# Designing a nanobody against a DUF2132 domain-containing protein

The site on this DUF2132 domain-containing protein from Pseudomonadota poses a mixed chemical problem. Its helices and loops place greasy side chains, including tryptophan and isoleucine, among amides and charged groups. A binder has to cover the nonpolar surface without leaving buried polar atoms short of partners.

Target sequence: MSAPQPKNPTHGVTLEQMLNQLVGHYGWPELGRRIQIRCFNHDPSVKSSLAFLRRTPWARQQVEDLFVALKTRPQTPAGSGVDSRPRLFAKKSS

Starting nanobody (VHH), 116 residues: EVQLVESGGGLVQAGGSLRLSCAASGSISSKNYMGWYRQAPGKQRVVVASINYAGRTYYSNSVKGRFTISRDNAKNTVYLQMNSLKPEDTAVYYCWLYDYDSPVYWGQGTQVTVSS

Predicted complex (target, then binder):
């Protein structure tokens, strides 16, 4: 059946790079909901989280798995970067 | 304080099945992971499977397709169904809980022995 290893998304990717991309995609609150560890929920930062993850293999595995899941989702349409639908209030005063 | 009570280990022939259970008691939030680690003699303790409160599972490569983890949040109980057991699955199996902003808790361990 299908293998969970498309494109080997962790190949050549450091833990720091994985974490930066996850934070960029989810933000700290959603990341902390998905991986419920202290460093994602209490004064989170990439630097402090890396320190914890480097010494905590089970949490690091969760980060790597979430990164793989993010990178293997077929949801980003190629070339679809333009949203030409202006808001109702394209120019207004409040 | 959290206490973990394990059951279900034992001796089984290769190809057989066992079901482990672990009930957690004490003050536990809804932001936790539960799961199972195992330790063979002379080896380090390694993850077998985990499941978070929402039911998202993780399996090590060595048990995928053979083991199934599940949980009953009303009872704070995690189960490990172990099918197609192999002699290499012989180990002490430890129930494990990580509660949000708490230390990791471990059960006492239960021996699983798979004879060929």
């Amino acid at each position: 059946m299908s293998a969970p290893q498309p494109k080997n998304p962790t190949h050549g990717v450091t833990l720091e790079q994985m974490l930066n991309q996850l934070v960029g995609h989810y933000g700290w609150p959603e990341l902390g909901r998905r991986i419920q560890i202290r460093c994602f929920n209490h004064d989170p930062s990439v630097k402090s989280s890396l320190a914890f993850l480097r010494r905590t293999p089970w949490a690091r595995q969760q980060v790597e798995d979430l990164f793989v899941a993010l990178k293997t989702r077929p949801q980003t349409p190629a070339g679809s970067g333009v949203d030409s639908r202006p808001r109702l209030f394209a120019k207004k005063s409040s | 304080e959290v206490q973990l009570v394990e059951s279900g280990g034992g001796l089984v022939q290769a190809g057989g099945s066992l079901r482990l259970s672990c009930a957690a008691s004490g003050s536990i939030s809804s932001k936790n992971y539960m799961g199972w680690y195992r330790q063979a003699p002379g080896k380090q303790r390694v993850v077998v499977a985990s499941i978070n409160y929402a039911g998202r599972t993780y399996y090590s490569n060595s048990v995928k397709g053979r083991f199934t983890i599940s949980r009953d949040n009303a009872k704070n109980t995690v189960y490990l169904q172990m099918n197609s057991l192999k002699p290499e699955d012989t180990a002490v199996y430890y129930c494990w809980l990580y509660d949000y902003d708490s230390p990791v808790y471990w059960g006492q361990g239960t021996q699983v022995t798979v004879s060929s």

All structures and binding effects described here are computed, and none is measured. Residues are numbered sequentially along each chain, without an antibody numbering scheme. Each trial mutates the binder and is compared with the template, the best design so far. The first template is the starting nanobody, which has no reliably predicted binding position.

## 1. Lys31→Ile, Asp99→Leu and Tyr100→Trp

Think of Lys31→Ile in CDR1, with Asp99→Leu and Tyr100→Trp in CDR3, as roughly neutral for predicted binding. The set removes two charges and enlarges a ring, but the greasier loops still find no dependable placement on the target. The template stays.

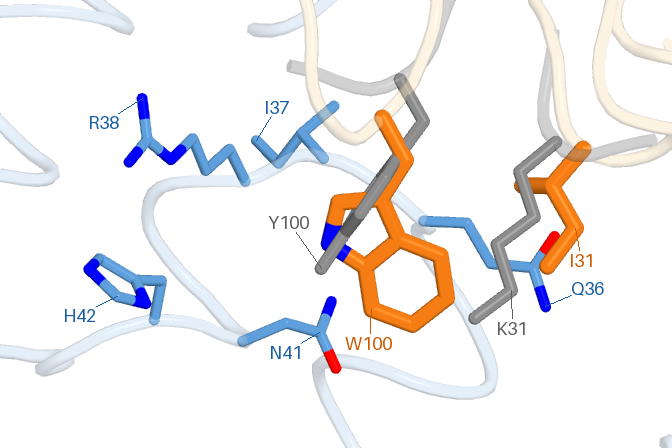
Tyr100→Trp and Lys31→Ile with target Gln36, Ile37, Arg38, Asn41 and His42, showing old side chains in gray, new ones in orange and target residues in blue. The close-ups each come from a single predicted structure, whose polar contacts are dashed; the discussion ignores those that don't recur across predictions.

## 2. Tyr100→Arg

In our computational screen, Tyr100→Arg is predicted to weaken binding. A flexible, positive side chain replaces an aromatic ring in CDR3. Neither version docks convincingly, so no particular contact accounts for the loss, and the mutation is dropped.

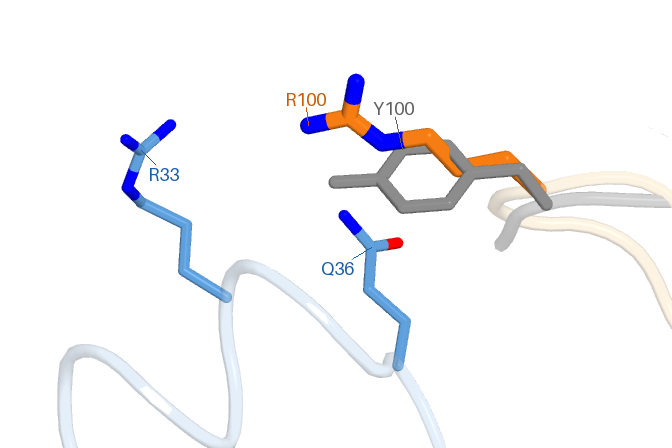
Tyr100→Arg with target Arg33 and Gln36, the old binder laid onto the new pose.

## 3. Tyr100→Lys, Asp101→Glu and Ser102→Ala

The variant with Tyr100→Lys, Asp101→Glu and Ser102→Ala loses predicted affinity. This stretch of CDR3 trades its ring for a positive charge, lengthens an acid and sheds a hydroxyl. Its placement remains uncertain, and the three effects cannot be separated. None is kept.

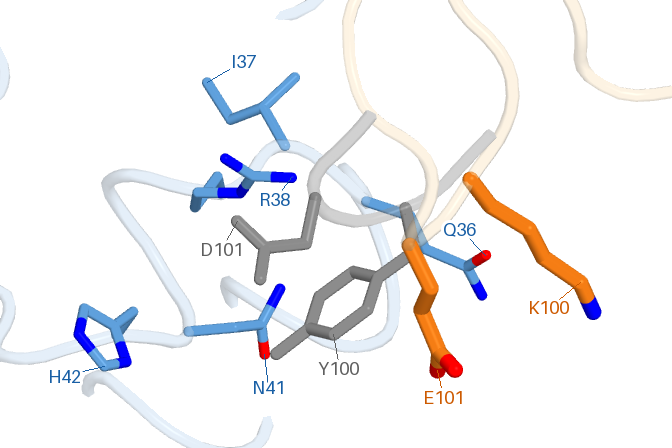
Tyr100→Lys and Asp101→Glu with target Gln36, Ile37, Arg38, Asn41 and His42.

## 4. Ser30→Pro, Trp96→Tyr and Asp101→Asn

Think of Ser30→Pro, Trp96→Tyr and Asp101→Asn together as a downgrade to predicted binding. Proline restricts the CDR1 backbone, while CDR3 gets a smaller ring and loses a negative charge. There is no trustworthy interface from which to read a cause, and the template is unchanged.

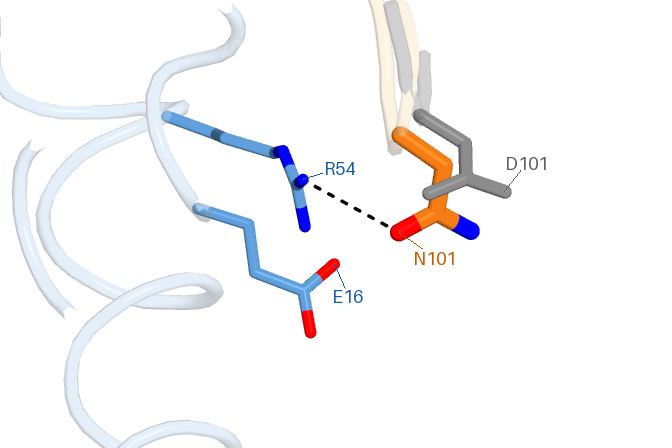
Asp101→Asn with target Glu16 and Arg54, the old binder laid onto the new pose.

## 5. Tyr98→Leu

The computation has Tyr98→Leu weakening binding. Leucine keeps this CDR3 position hydrophobic but offers neither a flat ring nor a hydroxyl. With both complexes poorly defined, it is unclear which feature matters. Tyrosine stays.

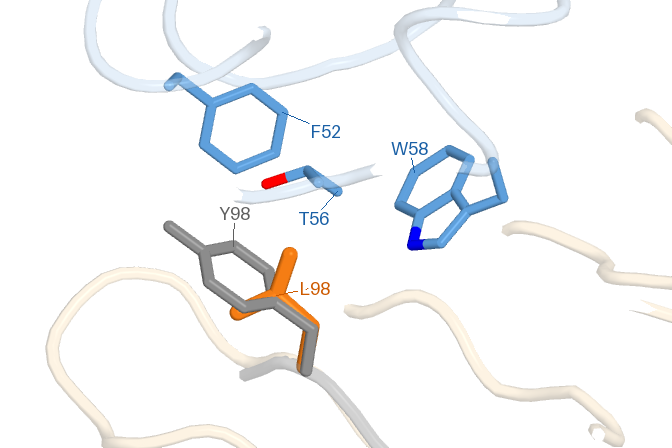
Tyr98→Leu with target Phe52, Thr56 and Trp58, the old binder laid onto the new pose.

## 6. Tyr100→Trp, Asp101→Lys and Val104→Glu

The variant with Tyr100→Trp, Asp101→Lys and Val104→Glu, all in CDR3, gains predicted affinity and now docks in a defined position. Binder Trp100 lies against target Arg38 and Asn41, and its backbone hydrogen-bonds to Arg38. Binder Lys101 only grazes Arg38, and Glu104 makes no lasting contact with the target.

Trp100 has the most visible role, but the mutations arrive together, and tryptophan was also part of the neutral set in trial 1. No single change can take the credit. All three enter the template.

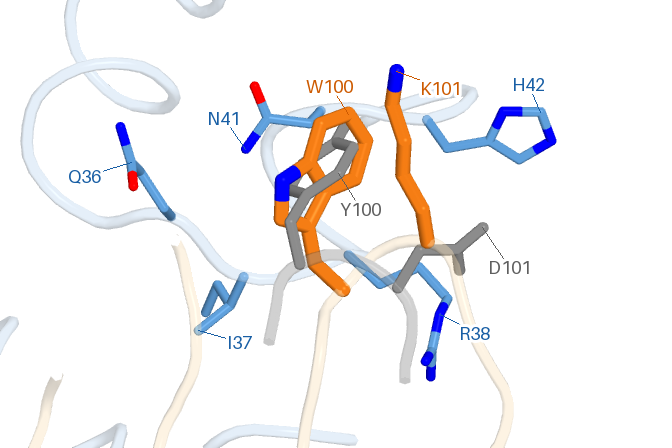
Tyr100→Trp and Asp101→Lys with target Gln36, Ile37, Arg38, Asn41 and His42.

## 7. Lys31→Ser, Asp99→Glu and Trp100→Asp

Think of Lys31→Ser, Asp99→Glu and Trp100→Asp as a major downgrade to predicted binding. In the template, binder Lys31 rests on target Gln36, the backbones of Asp99 and Trp100 bond to target Arg38, and the Trp100 ring covers Arg38 and Asn41. The variant loses its defined placement. Shrinking two packing side chains is a plausible cause, though the blame cannot be divided. The set is discarded.

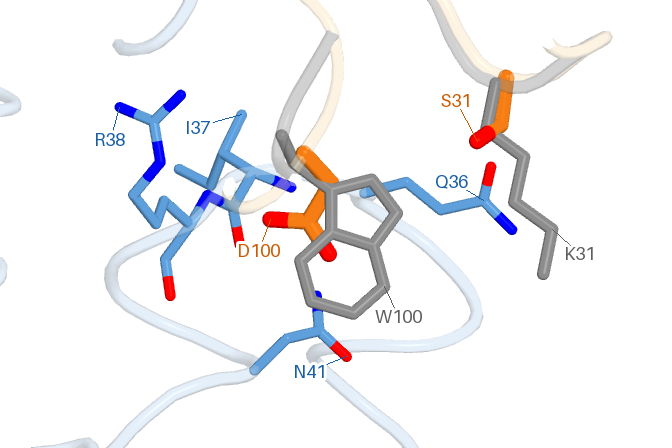
Trp100→Asp and Lys31→Ser with target Gln36, Ile37, Arg38 and Asn41, the variant laid onto the template's pose.

## 8. Asp99→Leu

In the screen, Asp99→Leu is predicted to leave binding about the same. The backbone hydrogen bond from binder Asp99 to target Arg38 gives way to a glancing contact, and neighboring Tyr98 comes off target Phe52. Neither these contacts nor the acidic side chain appears essential. With nothing gained, the template keeps Asp99.

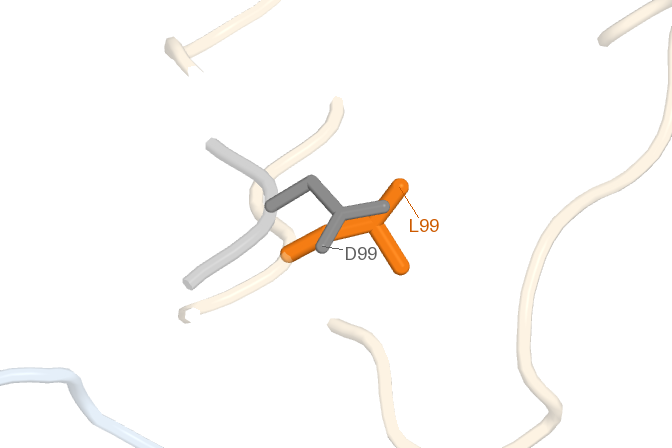
Asp99→Leu, with no target residue close enough to be drawn.

## 9. Lys101→Asp

The Lys101→Asp variant, which restores the starting residue, gains predicted affinity. Lysine skims target Arg38, whereas aspartate brushes target His42. Binder Trp100 also loses its backbone bond to Arg38, so the contacts alone do not explain the gain. One possibility is that a negative charge suits the surroundings of an arginine and a histidine better than a positive one. Asp101 is carried forward.

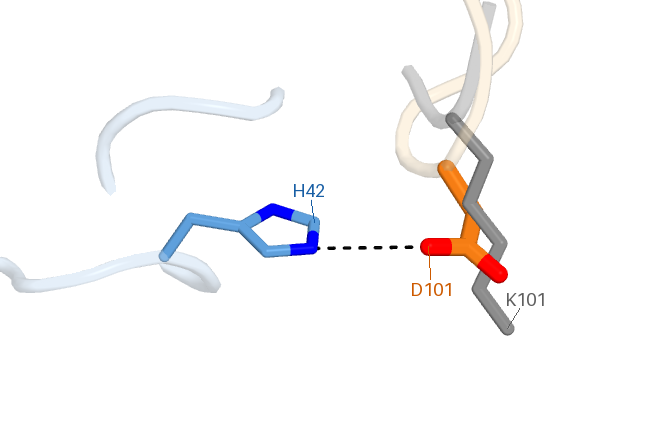
Lys101→Asp with target His42.

## 10. Tyr98→Glu

Think of Tyr98→Glu as a severe downgrade to predicted binding. Binder Tyr98 nestles among target Ile37, Arg38, Phe52 and Trp58, and hydrogen-bonds to the Arg38 backbone. With glutamate, no reliable complex forms in the model. A charged carboxylate is probably costly to bury in this largely nonpolar spot, and it cannot replace the ring's packing. Tyr98 is retained.

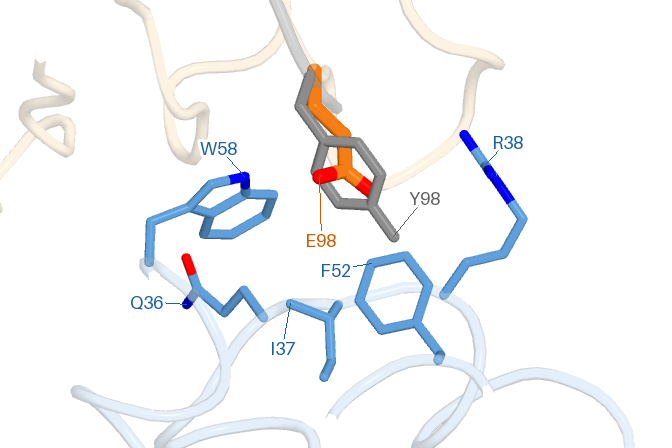
Tyr98→Glu with target Gln36, Ile37, Arg38, Phe52 and Trp58, the variant laid onto the template's pose.

## 11. Pro103→Ile

Our screen predicts that Pro103→Ile weakens binding. The binder's proline makes only a faint contact with target Arg38, and isoleucine makes no persistent one. So small a difference explains little, and the proline may instead help hold CDR3 in shape. It stays in the template.

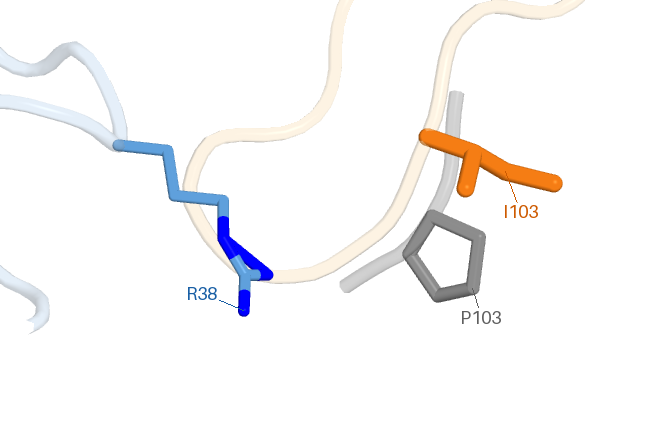
Pro103→Ile with target Arg38.

## 12. Arg56→Tyr

The Arg56→Tyr variant gains predicted affinity. In CDR2, binder Arg56 leans on target Asp65 and forms a salt bridge with it. Tyrosine gives up that charge pair but packs against both Gln62 and Asp65, with hydrogen bonds to Asp65 and to the backbone of Gln61 and Gln62.

A fairly rigid ring with a polar tip seems to fit this helix better than a flexible cation, whose salt bridge may be worth little in competition with water. Tyr56 joins the template.

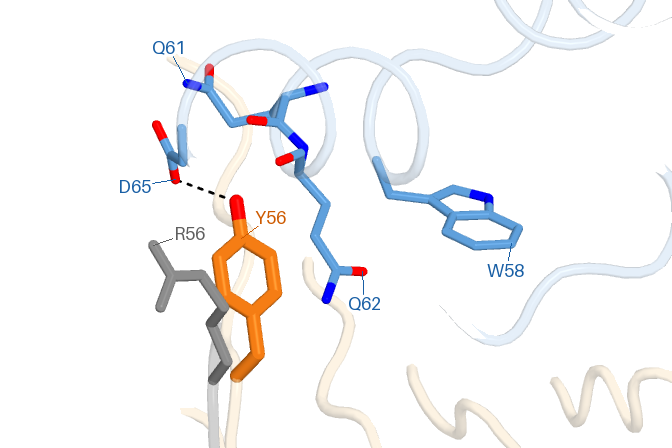
Arg56→Tyr with target Trp58, Gln61, Gln62 and Asp65.

## 13. Tyr98→Phe

Think of Tyr98→Phe as a large downgrade to predicted binding. Only a hydroxyl is removed, yet the bond to the target's Arg38 backbone disappears and the ring leaves Ile37 and Phe52, touching just Trp58.

The whole binder shifts. Its Tyr33 slides from target Ile37 to Ile35 and Gln36, trading a hydrogen bond to Gln62 for one to the Gln36 backbone. Its framework Tyr37 loses a bond to target Trp58. The Tyr98 hydroxyl thus appears to keep the wider interface in register, and the mutation is rejected.

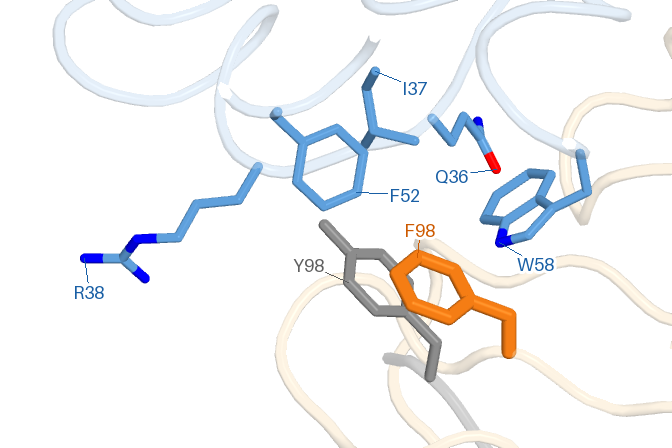
Tyr98→Phe with target Gln36, Ile37, Arg38, Phe52 and Trp58.

## 14. Tyr33→Phe

In the computational screen, Tyr33→Phe is predicted to weaken binding sharply. Binder Tyr33, in CDR1, packs against target Ile37 and Trp58 while hydrogen-bonding to Gln62. Phenylalanine keeps the ring but cannot make that bond, and the docking becomes uncertain. Here too, a hydroxyl seems to fix the ring in place. The template keeps Tyr33.

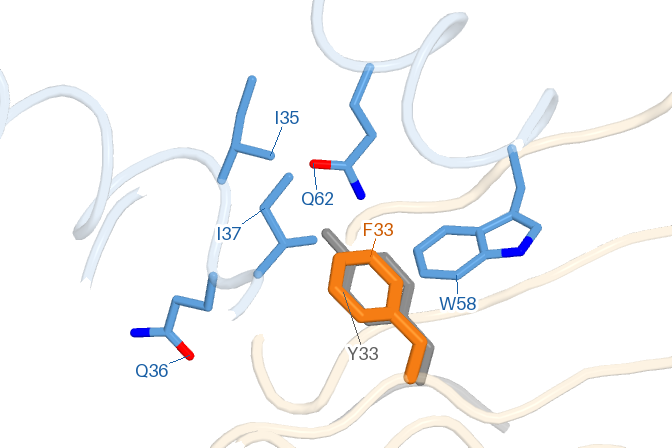
Tyr33→Phe with target Ile35, Gln36, Ile37, Trp58 and Gln62.

## 15. Tyr33→Trp

The Tyr33→Trp variant loses predicted affinity, though less than the phenylalanine variant. The larger ring lies against target Trp58 and Gln62, but both the Ile37 contact and the hydrogen bond to Gln62 are gone. Extra surface may partly compensate, without reproducing tyrosine's shape and polar reach. Tryptophan is not adopted.

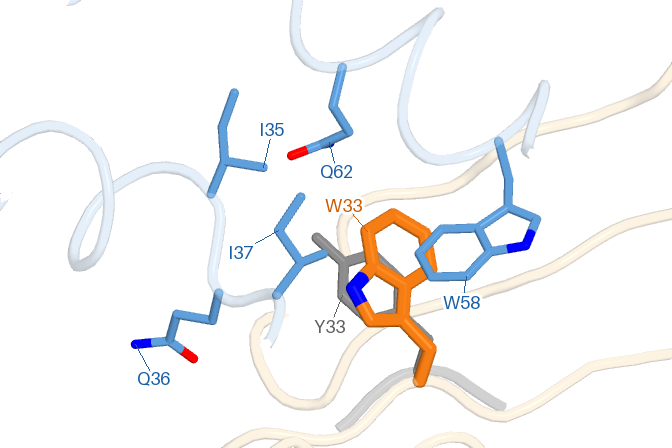
Tyr33→Trp with target Ile35, Gln36, Ile37, Trp58 and Gln62.

## 16. Tyr98→Ile

Think of Tyr98→Ile as a steep downgrade to predicted binding. The short, branched side chain replaces a ring that spans target Ile37, Phe52 and Trp58 and bonds to the Arg38 backbone. The variant has no dependable binding position. Taken with the leucine, glutamate and phenylalanine results, this suggests that the position needs a ring and hydroxyl together. The template is unchanged.

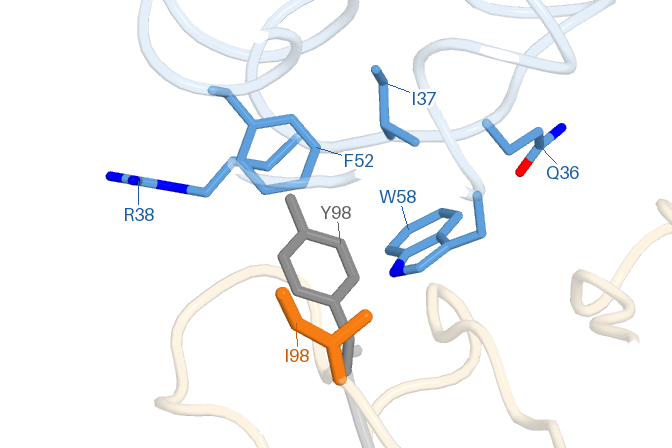
Tyr98→Ile with target Gln36, Ile37, Arg38, Phe52 and Trp58.

## 17. Trp100→Tyr

The screen predicts that Trp100→Tyr, a return to the starting residue, strengthens binding. In the current template, binder Trp100 packs only against target Asn41. Tyrosine reaches Gln36, Ile37, Arg38 and Asn41, and the backbone hydrogen bond to Arg38 returns, although binder Tyr98 lets go of target Phe52. The smaller ring probably settles more closely along this stretch of the target. Tyr100 is carried forward.

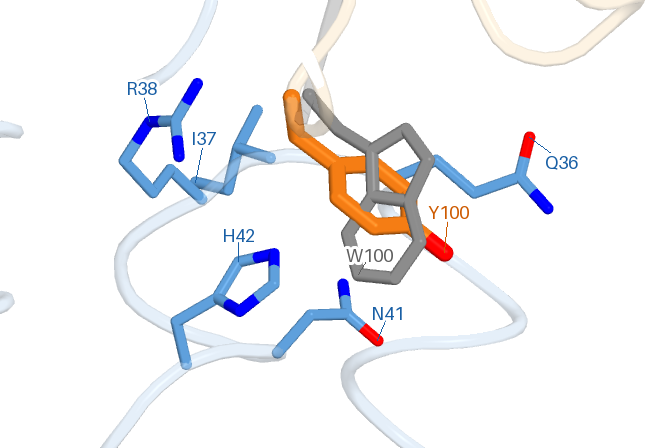
Trp100→Tyr with target Gln36, Ile37, Arg38, Asn41 and His42.

## 18. Ser50→Glu, Tyr58→Trp and Tyr100→Ser

The variant with Ser50→Glu, Tyr58→Trp and Tyr100→Ser loses a great deal of predicted affinity. In the template's CDR2, Ser50 just reaches target Trp58, while binder Tyr58 covers target Pro57, Trp58 and Gln61. The variant adds charge and bulk there, removes the CDR3 ring that lies along target Gln36 to Arg38 and Asn41, and no longer docks reliably. Any of these changes could be responsible, and none is kept.

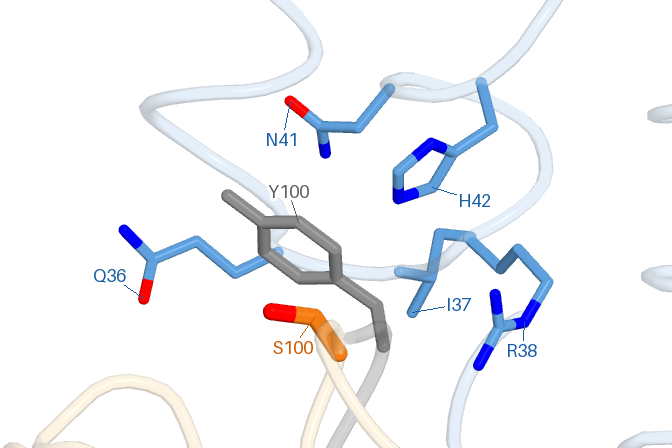
Tyr100→Ser with target Gln36, Ile37, Arg38, Asn41 and His42, the variant laid onto the template's pose.

## The resulting design

The best design is the template from trial 17: EVQLVESGGGLVQAGGSLRLSCAASGSISSKNYMGWYRQAPGKQRVVVASINYAGYTYYSNSVKGRFTISRDNAKNTVYLQMNSLKPEDTAVYYCWLYDYDSPEYWGQGTQVTVSS

It is predicted to bind far better than the starting nanobody, with a confidently modelled interface. Only Arg56→Tyr and Val104→Glu distinguish it from the start. Glu104 is the sole survivor of the set that first gave a defined complex, but it is never tested alone and has no steady target contact, so its role remains unexplained.

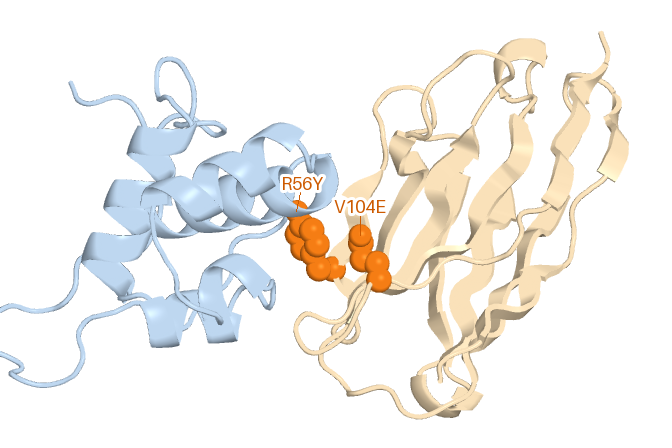
The final complex, with the target in pale blue, the binder in pale orange and side chains that differ from the start as orange spheres.

## What this target wants from a binder

The predictions favor aromatic rings gathered around target Trp58 and Ile37, held in place by hydrogen bonds. Binder Tyr33 and Tyr98 pack on both residues, bonding to target Gln62 and the Arg38 backbone respectively. Every replacement tried at these positions lowers predicted binding. Binder Val47, Tyr58 and Trp96 add packing around target Trp58, and framework Tyr37 hydrogen-bonds to it.

On either side, the models prefer tyrosine to arginine at binder position 56, against target Gln61, Gln62 and Asp65, and to tryptophan at position 100, along target Gln36 to Arg38 and Asn41. They favor proline over isoleucine at 103 and aspartate over lysine at 101, where Asp101 hydrogen-bonds to target His42 in the final model. Binder Lys31 rests on target Gln36, and the Ser102 backbone bonds to target Arg38. Position 99 tolerates leucine.

The predictions argue against removing the hydroxyl at binder position 33 or 98, putting an acid or an aliphatic side chain at 98, and assuming that a bigger ring fits better. Every variant without a ring at 100 also fares worse, though most carry other mutations too.